Let's start with the two chains, the target first and then the binder we begin from.

Target, the rubrerythrin diiron-binding domain-containing protein from Acidobacteriota bacterium: MQILTVLSAIESIETSVAKLYEWFSDNFTADREASGFFFRLAMQERSHATMVAFSKGLVRRSPNDFSAIDFDMALVDDLLQTVTDFRTQNPQPSLVQALDFSMAIESHAAEGIHRTTVIQSNPDVSKMINSLAKADHEHFKLLKDYADKVRRRTKIADGMASAS

Starting binder, a minibinder of 70 residues: MKYTPEEQKALDKAREIFDEGFREGLPLKEIAYRIFRYALRVPEPTGSFVFVQALKEIKSPEFYEERRRQ

Structure prediction before any mutation:
Amino acid sequence: MQILTVLSAIESIETSVAKLYEWFSDNFTADREASGFFFRLAMQERSHATMVAFSKGLVRRSPNDFSAIDFDMALVDDLLQTVTDFRTQNPQPSLVQALDFSMAIESHAAEGIHRTTVIQSNPDVSKMINSLAKADHEHFKLLKDYADKVRRRTKIADGMASAS
Amino acid sequence: MKYTPEEQKALDKAREIFDEGFREGLPLKEIAYRIFRYALRVPEPTGSFVFVQALKEIKSPEFYEERRRQ
Repeated sequence: MQILTVLSAIESIETSVAKLYEWFSDNFTADREASGFFFRLAMQERSHATMVAFSKGLVRRSPNDFSAIDFDMALVDDLLQTVTDFRTQNPQPSLVQALDFSMAIESHAAEGIHRTTVIQSNPDVSKMINSLAKADHEHFKLLKDYADKVRRRTKIADGMASAS
Repeated sequence: MKYTPEEQKALDKAREIFDEGFREGLPLKEIAYRIFRYALRVPEPTGSFVFVQALKEIKSPEFYEERRRQ
């Protein structure tokens, strides 16, 4: 499989996830914290898509400098379809639904595409891909921490309503 | 609107890389590649944000007019 095909798949993932996070940000405008949280993630995903798009230009200049990559592209198609289906099936998601779904997306098997990429002749593209993989791990941690915070608030509010 | 101190520092460095390449007469693609390589050494999310901002700036007519006055 050619590196350009893999980079195009990564760019598609980053763009799709950016659009999902922008959509969540737009859905939570009444909750500044939630809207801002997803907006910041969306901007990071968009910046990553731009870096991938730029790196495709570098690869086109020297296409023979890269190793063939073996990855199940059906996993990419599944991730992209899963994002589309979620939006269709959940037009007004709760914050907990959005956080839980985002964690599922950030840990999806298609994210393994970063780890299977082997770039022997251009260390800058390899370094870029490694940075994206680290960012996905950090995004999962941020999502998990925020989801835990939201759930704690809900338990406190429910407890106070029950006592009154 | 406002950049954090670390974002401003990295963006200032990207602008230095541009000015250096511009003085050398490098094509914009080569200057953008030098900025890309620098951005990869800057921790995320700052690195990718600075790269995107620097690309916007080097494509801006306003940016070139400022350089021509020197």

Everything I describe today, the structures as well as the binding outcomes, comes out of computation; none of it has been measured at the bench.

The site lies mostly on target helices. One stretch runs from M43 to R61 and offers a mixed surface: M51, F54 and L58 are greasy, Q44, S47, H48 and T50 are polar, and R61 is positively charged. A second stretch, from N122 to L132, adds D124, K127, M128 and S131.

The binder meets this surface with its second and third helices and the loop between them. On helix 2, A32, Y33 and F36 lie against the target's F54, and Y33 also hydrogen-bonds to D124. E30 pairs with the target's R61, R37 pairs with D124, and L40 sits over D124, K127 and M128. In the loop, E44 hydrogen-bonds to H48. On helix 3, P45, S48, F51 and V52 cover the stretch from Q44 to F54. This starting binder is our first template, and each round changes one residue of whichever template is current.

The first round is L to H at position 55, on helix 3, and it is predicted to leave binding about where it was. In the template, L55 only grazes the target's T50. The histidine shifts that light touch to F54. One marginal contact replaces another, which probably explains the flat result. The template stays as it is.

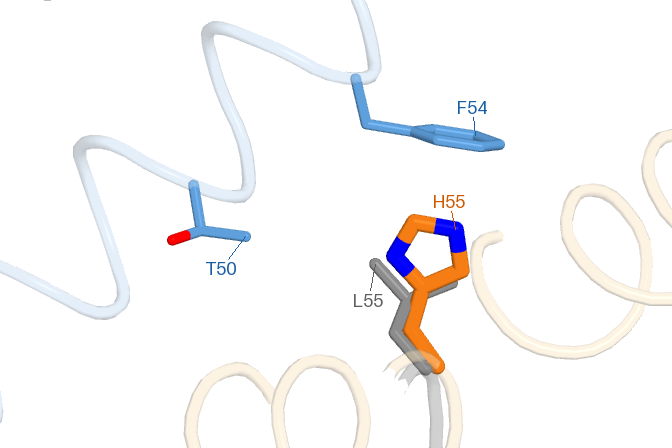
L to H at position 55, with the old side chain in gray, the new one in orange and the target's T50 and F54 in blue. Each close-up shows one of several predicted models, with close polar atoms joined by dashes; the text follows the consensus of the predictions, so the two can differ.

The next mutation is at the same position, L to Y at 55, and again affinity is expected to hold steady. The tyrosine does more than the leucine, laying its ring against the target's F54. But the binder's own F51 loses its contact with M51 in the same model, so the gain may simply be offset. We keep the template.

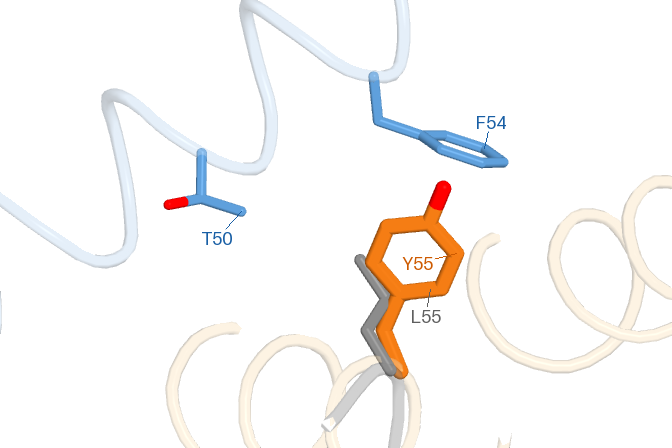
L to Y at position 55, shown with the target's T50 and F54.

Now to the loop, with E to V at position 44. This mutation is predicted to diminish binding. The template's glutamate hydrogen-bonds to the target's H48; the valine makes only slight contact with H48 and S131. A nearby hydrogen bond from the binder's S48 to the target's S47 appears, but it evidently doesn't make up the difference. My inference is that valine gives up the polar contact and is too small to put much surface in its place. The template is unchanged.

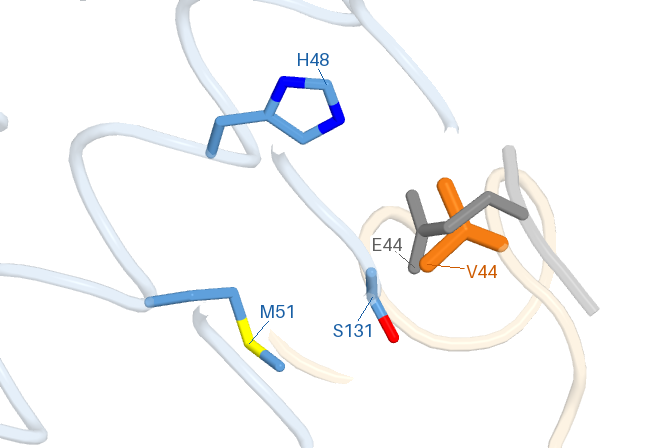
E to V at position 44, beside the target's H48, M51 and S131.

In the next round we go to the middle of helix 2: F to L at position 36. Here the expected loss of affinity is large. In the template, F36 reaches the target's M51, F54, L58 and M128 all at once. With leucine, the model no longer settles on a placement it can trust, so we can't read new contacts from it. Leucine is still greasy, so the likely problem is the loss of the broad aromatic ring. F36 stays.

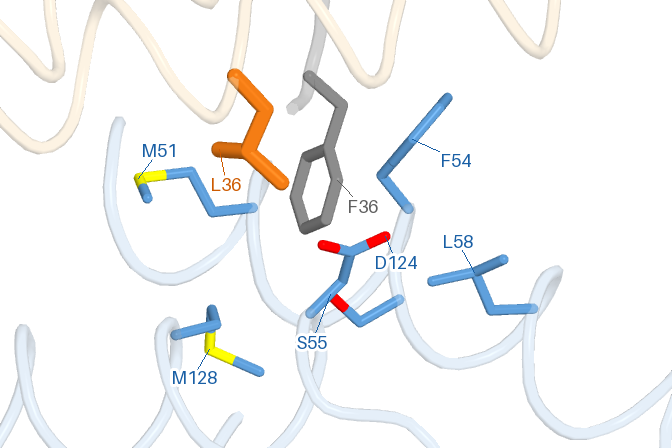
F to L at position 36, with the target's M51, F54, S55, L58, D124 and M128.

Back on helix 3, the round is L to V at position 55, and it is expected to reduce affinity. Valine is shorter than leucine, and even the light touch on the target's T50 is gone, with no lasting contact in its place. Histidine and tyrosine, which held level here, both still reach the target. So reach may be what matters at 55, though one faint contact is thin evidence for a plain loss. The template carries on as before.

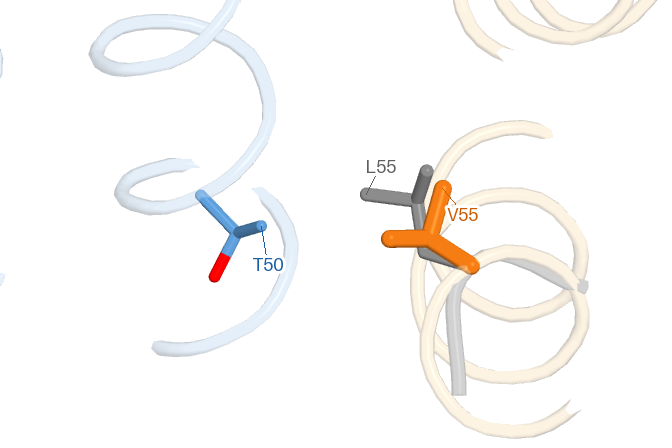
L to V at position 55, with the target's T50.

Next comes S to T at position 48, also on helix 3, and it is predicted to diminish binding severely. The template's serine sits against the target's S47 and M51. Threonine keeps the hydroxyl and adds one methyl group, yet the modelled complex loses its reliable placement. The extra bulk is the natural suspect, which would mean a tight fit here, but without a dependable pose that remains a guess. Serine stays.

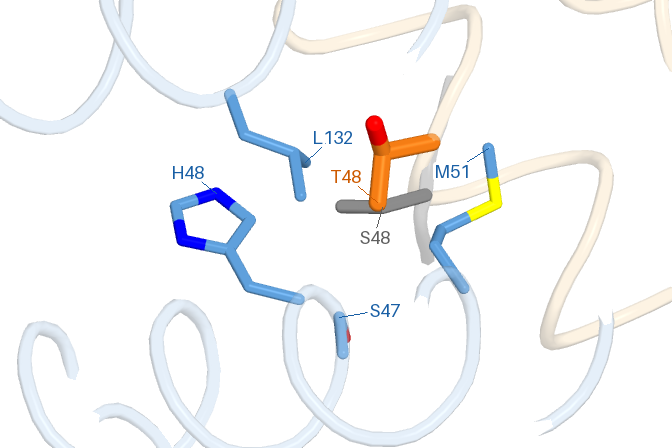
S to T at position 48, near the target's S47, H48, M51 and L132.

At the start of helix 3, the mutation is P to R at position 45, and it is expected to reduce affinity. The arginine still rests on the target's Q44, just as the proline does. The changes are around it: the binder's S48 loses its contact with S47, while E44 moves against H48 and S131 and ends up near the target's E138. Two negative charges close together should repel, and that may be part of the cost. We hold on to the proline.

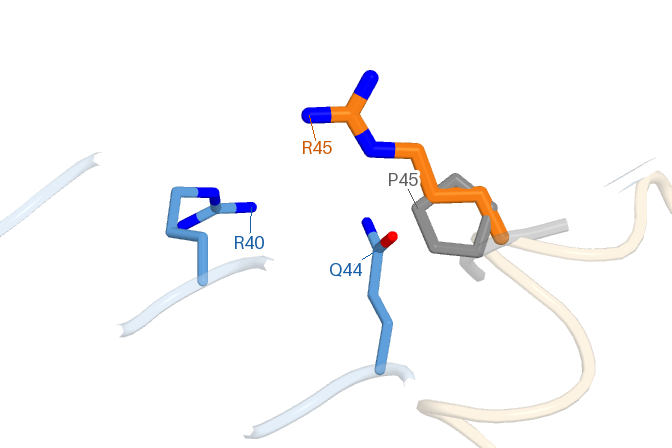
P to R at position 45, with the target's R40 and Q44.

This round is K to F at position 29, toward the start of helix 2, and it is predicted to boost binding. The template's lysine has no lasting contact with the target. The phenylalanine lies against F54, L58 and R61. There is a price, since the neighboring E30 loses its salt bridge with R61, but the new greasy surface over F54 and L58 plausibly outweighs it. K29F is carried forward, and the template now has phenylalanine at 29.

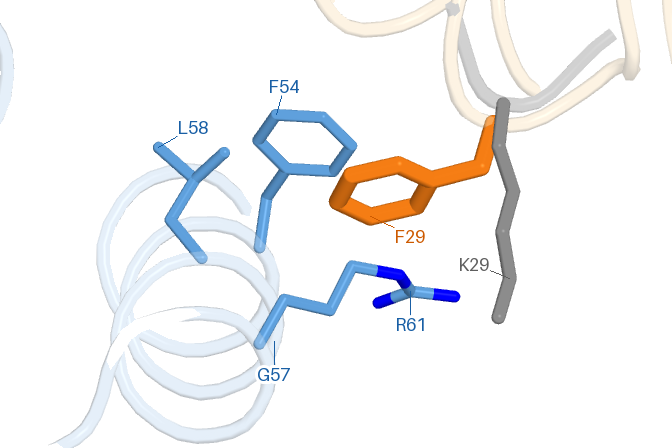
K to F at position 29, with the target's F54, G57, L58 and R61.

On the new template, we turn to F to D at position 51, in helix 3. This is expected to reduce affinity by a wide margin. F51 packs against the target's T50, M51 and F54. Aspartate is small and charged, and burying a charge against methionine and phenylalanine is costly, which is the likely reason the model can't place this variant with confidence. F51 remains.

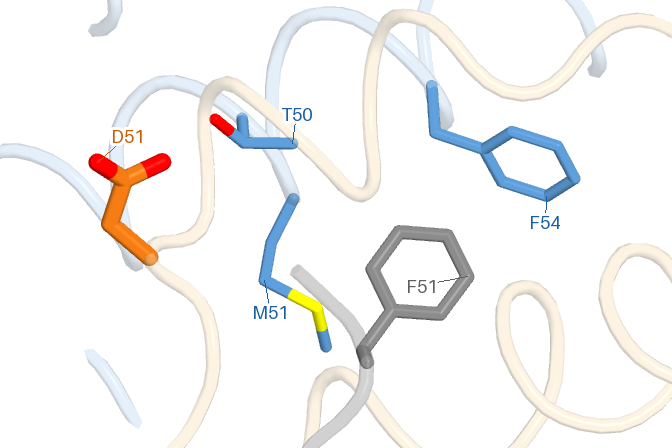
F to D at position 51, the variant laid onto the earlier design's pose, with the target's T50, M51 and F54.

Now Y to T at position 33, on helix 2, and binding is predicted to stay about level. That is a surprise when you look at the contacts. The tyrosine lies against the target's F54, L58 and D124 and hydrogen-bonds to D124; the threonine keeps only L58. On paper that is a real loss, and the contacts don't tell us why it costs so little. With no gain to bank, the template keeps its tyrosine.

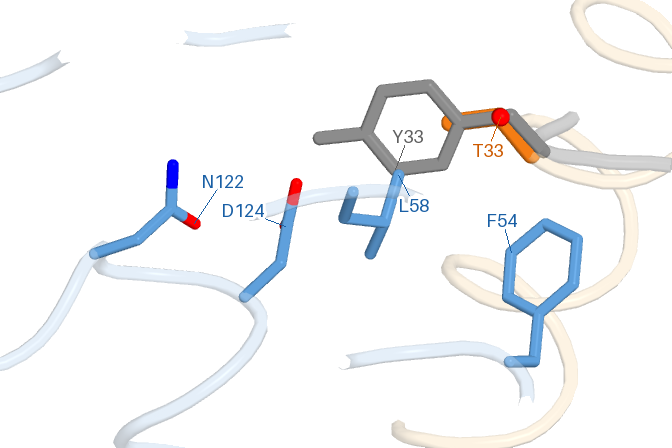
Y to T at position 33, with the target's F54, L58, N122 and D124.

Over on helix 3, F to Q at position 49 is expected to make no real difference to affinity. The phenylalanine covers the target's M43, Q44 and S47, while the glutamine just brushes Q44 and S47. The ring's contacts seem to contribute little, perhaps because much of what it covers is polar anyway. The template is not changed.

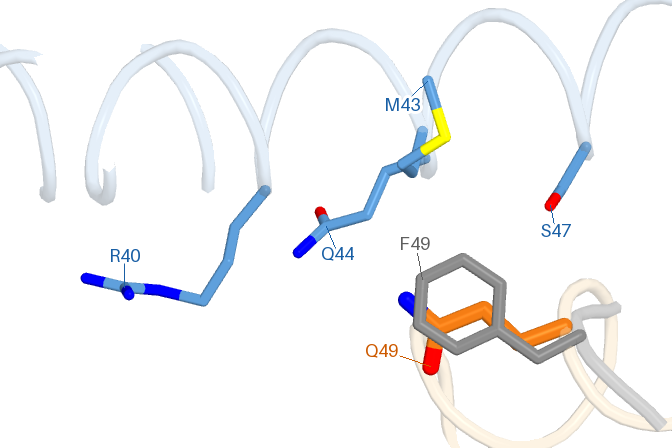
F to Q at position 49, shown against the target's R40, M43, Q44 and S47.

One helical turn along, the mutation is V to Q at position 52, and predicted binding barely moves. Valine sits on the target's S47 and T50. Glutamine keeps both contacts and adds a hydrogen bond to T50. That bond brings no visible benefit, possibly because a polar side chain also gives up its contacts with water to make it. Valine stays in the template.

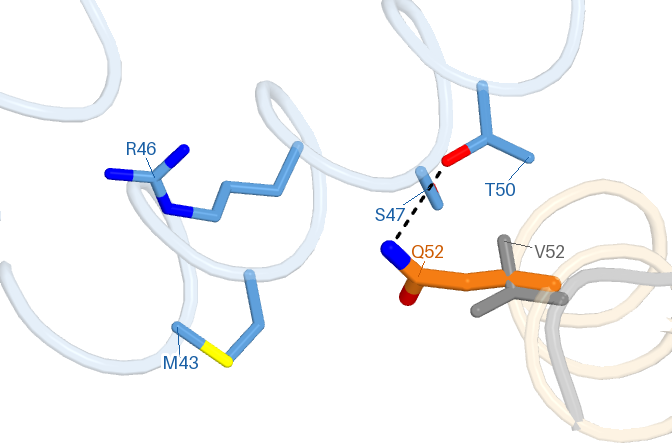
V to Q at position 52, with the target's M43, R46, S47 and T50.

We return to the loop for E to F at position 44, which is predicted to boost binding. The glutamate's hydrogen bond to H48 is given up, and the phenylalanine packs on H48, M51 and S131 instead. The binder's S48 also picks up a hydrogen bond to S47, but the valine variant showed that too and still lost ground, so it is unlikely to be the whole story. The better explanation is size: the large ring covers surface that valine could not. E44F joins K29F in the template.

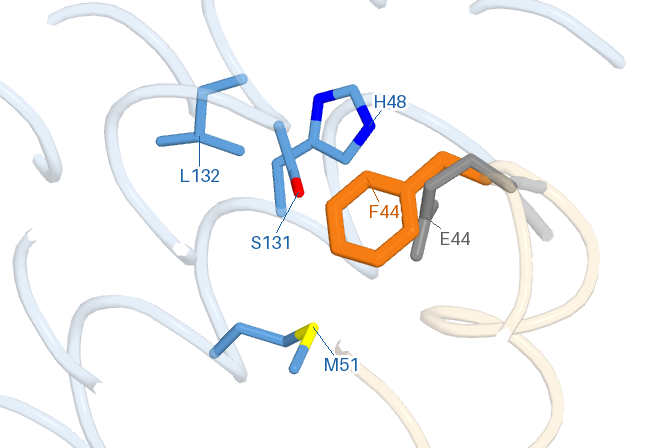
E to F at position 44, with the target's H48, M51, S131 and L132.

With that template, V to A at position 52 is expected to leave affinity essentially unchanged. The smaller alanine still rests on the target's S47 and T50. Taken with the glutamine result, this suggests that the position asks little of its side chain, as long as those two neighbors are still touched. The valine is kept.

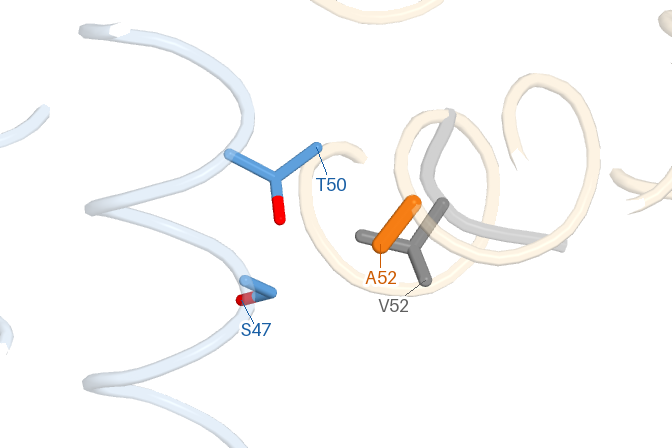
V to A at position 52, with the target's S47 and T50.

On helix 2, the round is A to G at position 32, and it too is predicted to neither boost nor diminish binding noticeably. Alanine's methyl group sits on the target's F54; glycine has no side chain and hardly meets it. A single methyl is a small thing to lose, which fits the flat outcome. The alanine stays put.

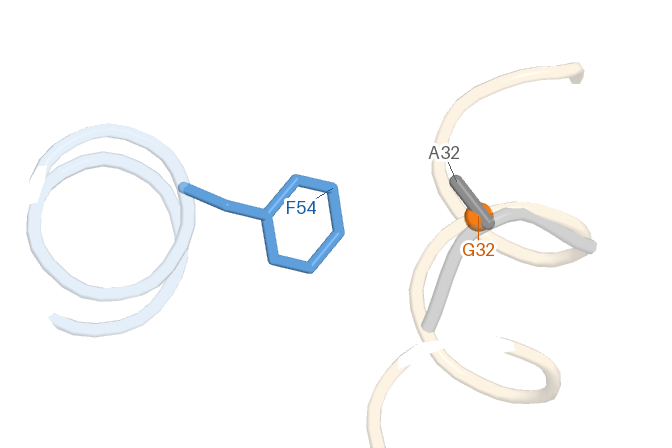
A to G at position 32, with the target's F54.

Position 49 comes up again, this time F to I, and affinity is expected to hold about even. The isoleucine makes only faint contact with the target's Q44 and S47 and no longer reaches M43. The binder's S48 also lets go of M51. Even so, the prediction hardly responds, in line with what glutamine did here. The phenylalanine remains.

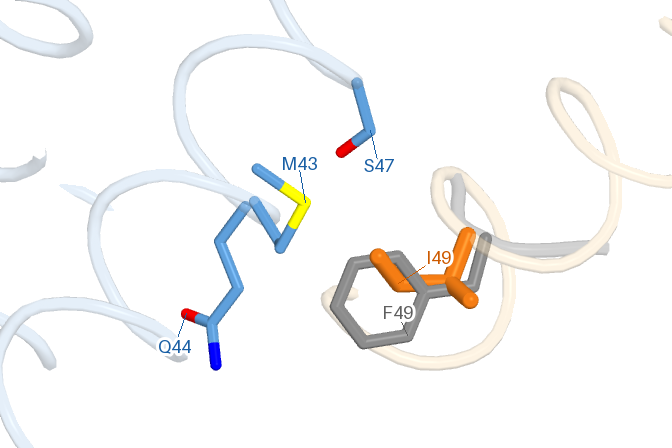
F to I at position 49, with the target's M43, Q44 and S47.

Helix 1 now, with A to V at position 10, where predicted binding is again much the same. Neither the alanine nor the valine has any lasting contact with the target. A slightly larger greasy residue away from the interface has no direct way to help, so the result is easy to accept. The template is left alone.

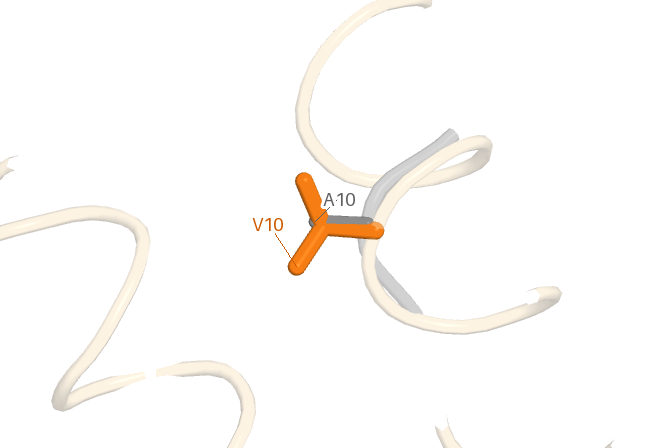
A to V at position 10, where no target residue is close enough to be drawn.

Once more at 49, F to L is predicted to keep binding on a par with the template. Leucine holds on to the target's M43 and Q44 and drops S47. Polar, branched or straight greasy, the replacements at this position all come out level, so the aromatic ring does not look essential. It stays because nothing improves on it.

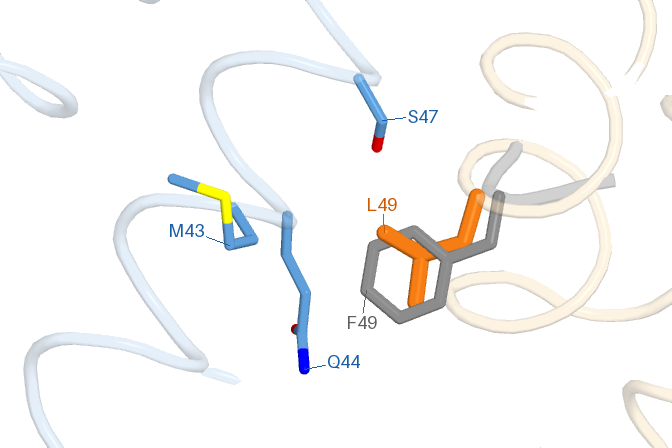
F to L at position 49, with the target's M43, Q44 and S47.

Near the end of helix 2, the mutation is R to E at position 41, and no clear shift in affinity is expected. The arginine only skims the target's K127, a positive charge near a positive charge. Glutamate reverses the sign and forms a salt bridge with K127. That looks better on paper, but a salt bridge exposed to water often adds little, and that may be the case here. The arginine stays.

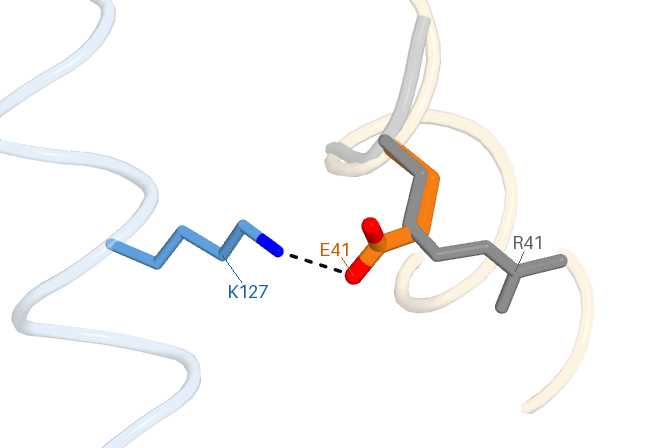
R to E at position 41, with the target's K127.

That was the last round, so the best design is the template as it now stands: the starting binder with K to F at position 29 and E to F at position 44. Its modelled interface is a confident one, and it is predicted to bind far better than the starting design.

Final binder: MKYTPEEQKALDKAREIFDEGFREGLPLFEIAYRIFRYALRVPFPTGSFVFVQALKEIKSPEFYEERRRQ

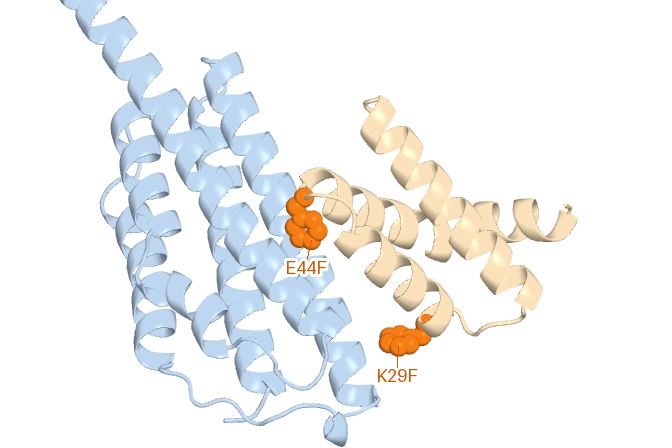
The whole final complex, with the target in pale blue, the binder in pale orange and the side chains that differ from the start as orange spheres.

So what does this target want from a binder? The predictions favor broad aromatic side chains over its greasy patch. F36 and F51 look like the anchors, set against M51 and F54, with F36 also reaching L58 and M128. Shrinking the first to leucine or swapping the second for aspartate is very costly in the model. F29 extends that cover along F54 and L58 to R61, and F44 does similar work over H48, M51 and S131. At 44, size seems to be the point, because valine falls short of even the original glutamate.

Around those anchors, the predictions favor keeping serine at 48, where even threonine is badly tolerated, and proline at 45, where arginine does worse. Position 55 accepts leucine, histidine or tyrosine, but not the shorter valine. Positions 32, 33, 49 and 52 tolerate every change tried, so they are places to adjust other properties rather than to look for affinity. R37 and L40 make good contacts with D124 and its neighbors, but they were never varied, so their importance is untested.

Finally, be wary of counting polar contacts. The new hydrogen bond at 52 and the new salt bridge at 41 bring no predicted gain, and both improvements come despite losing a polar interaction with the target. On this surface, the predictions reward well-placed aromatic bulk, and they penalize a charge set into the greasy patch.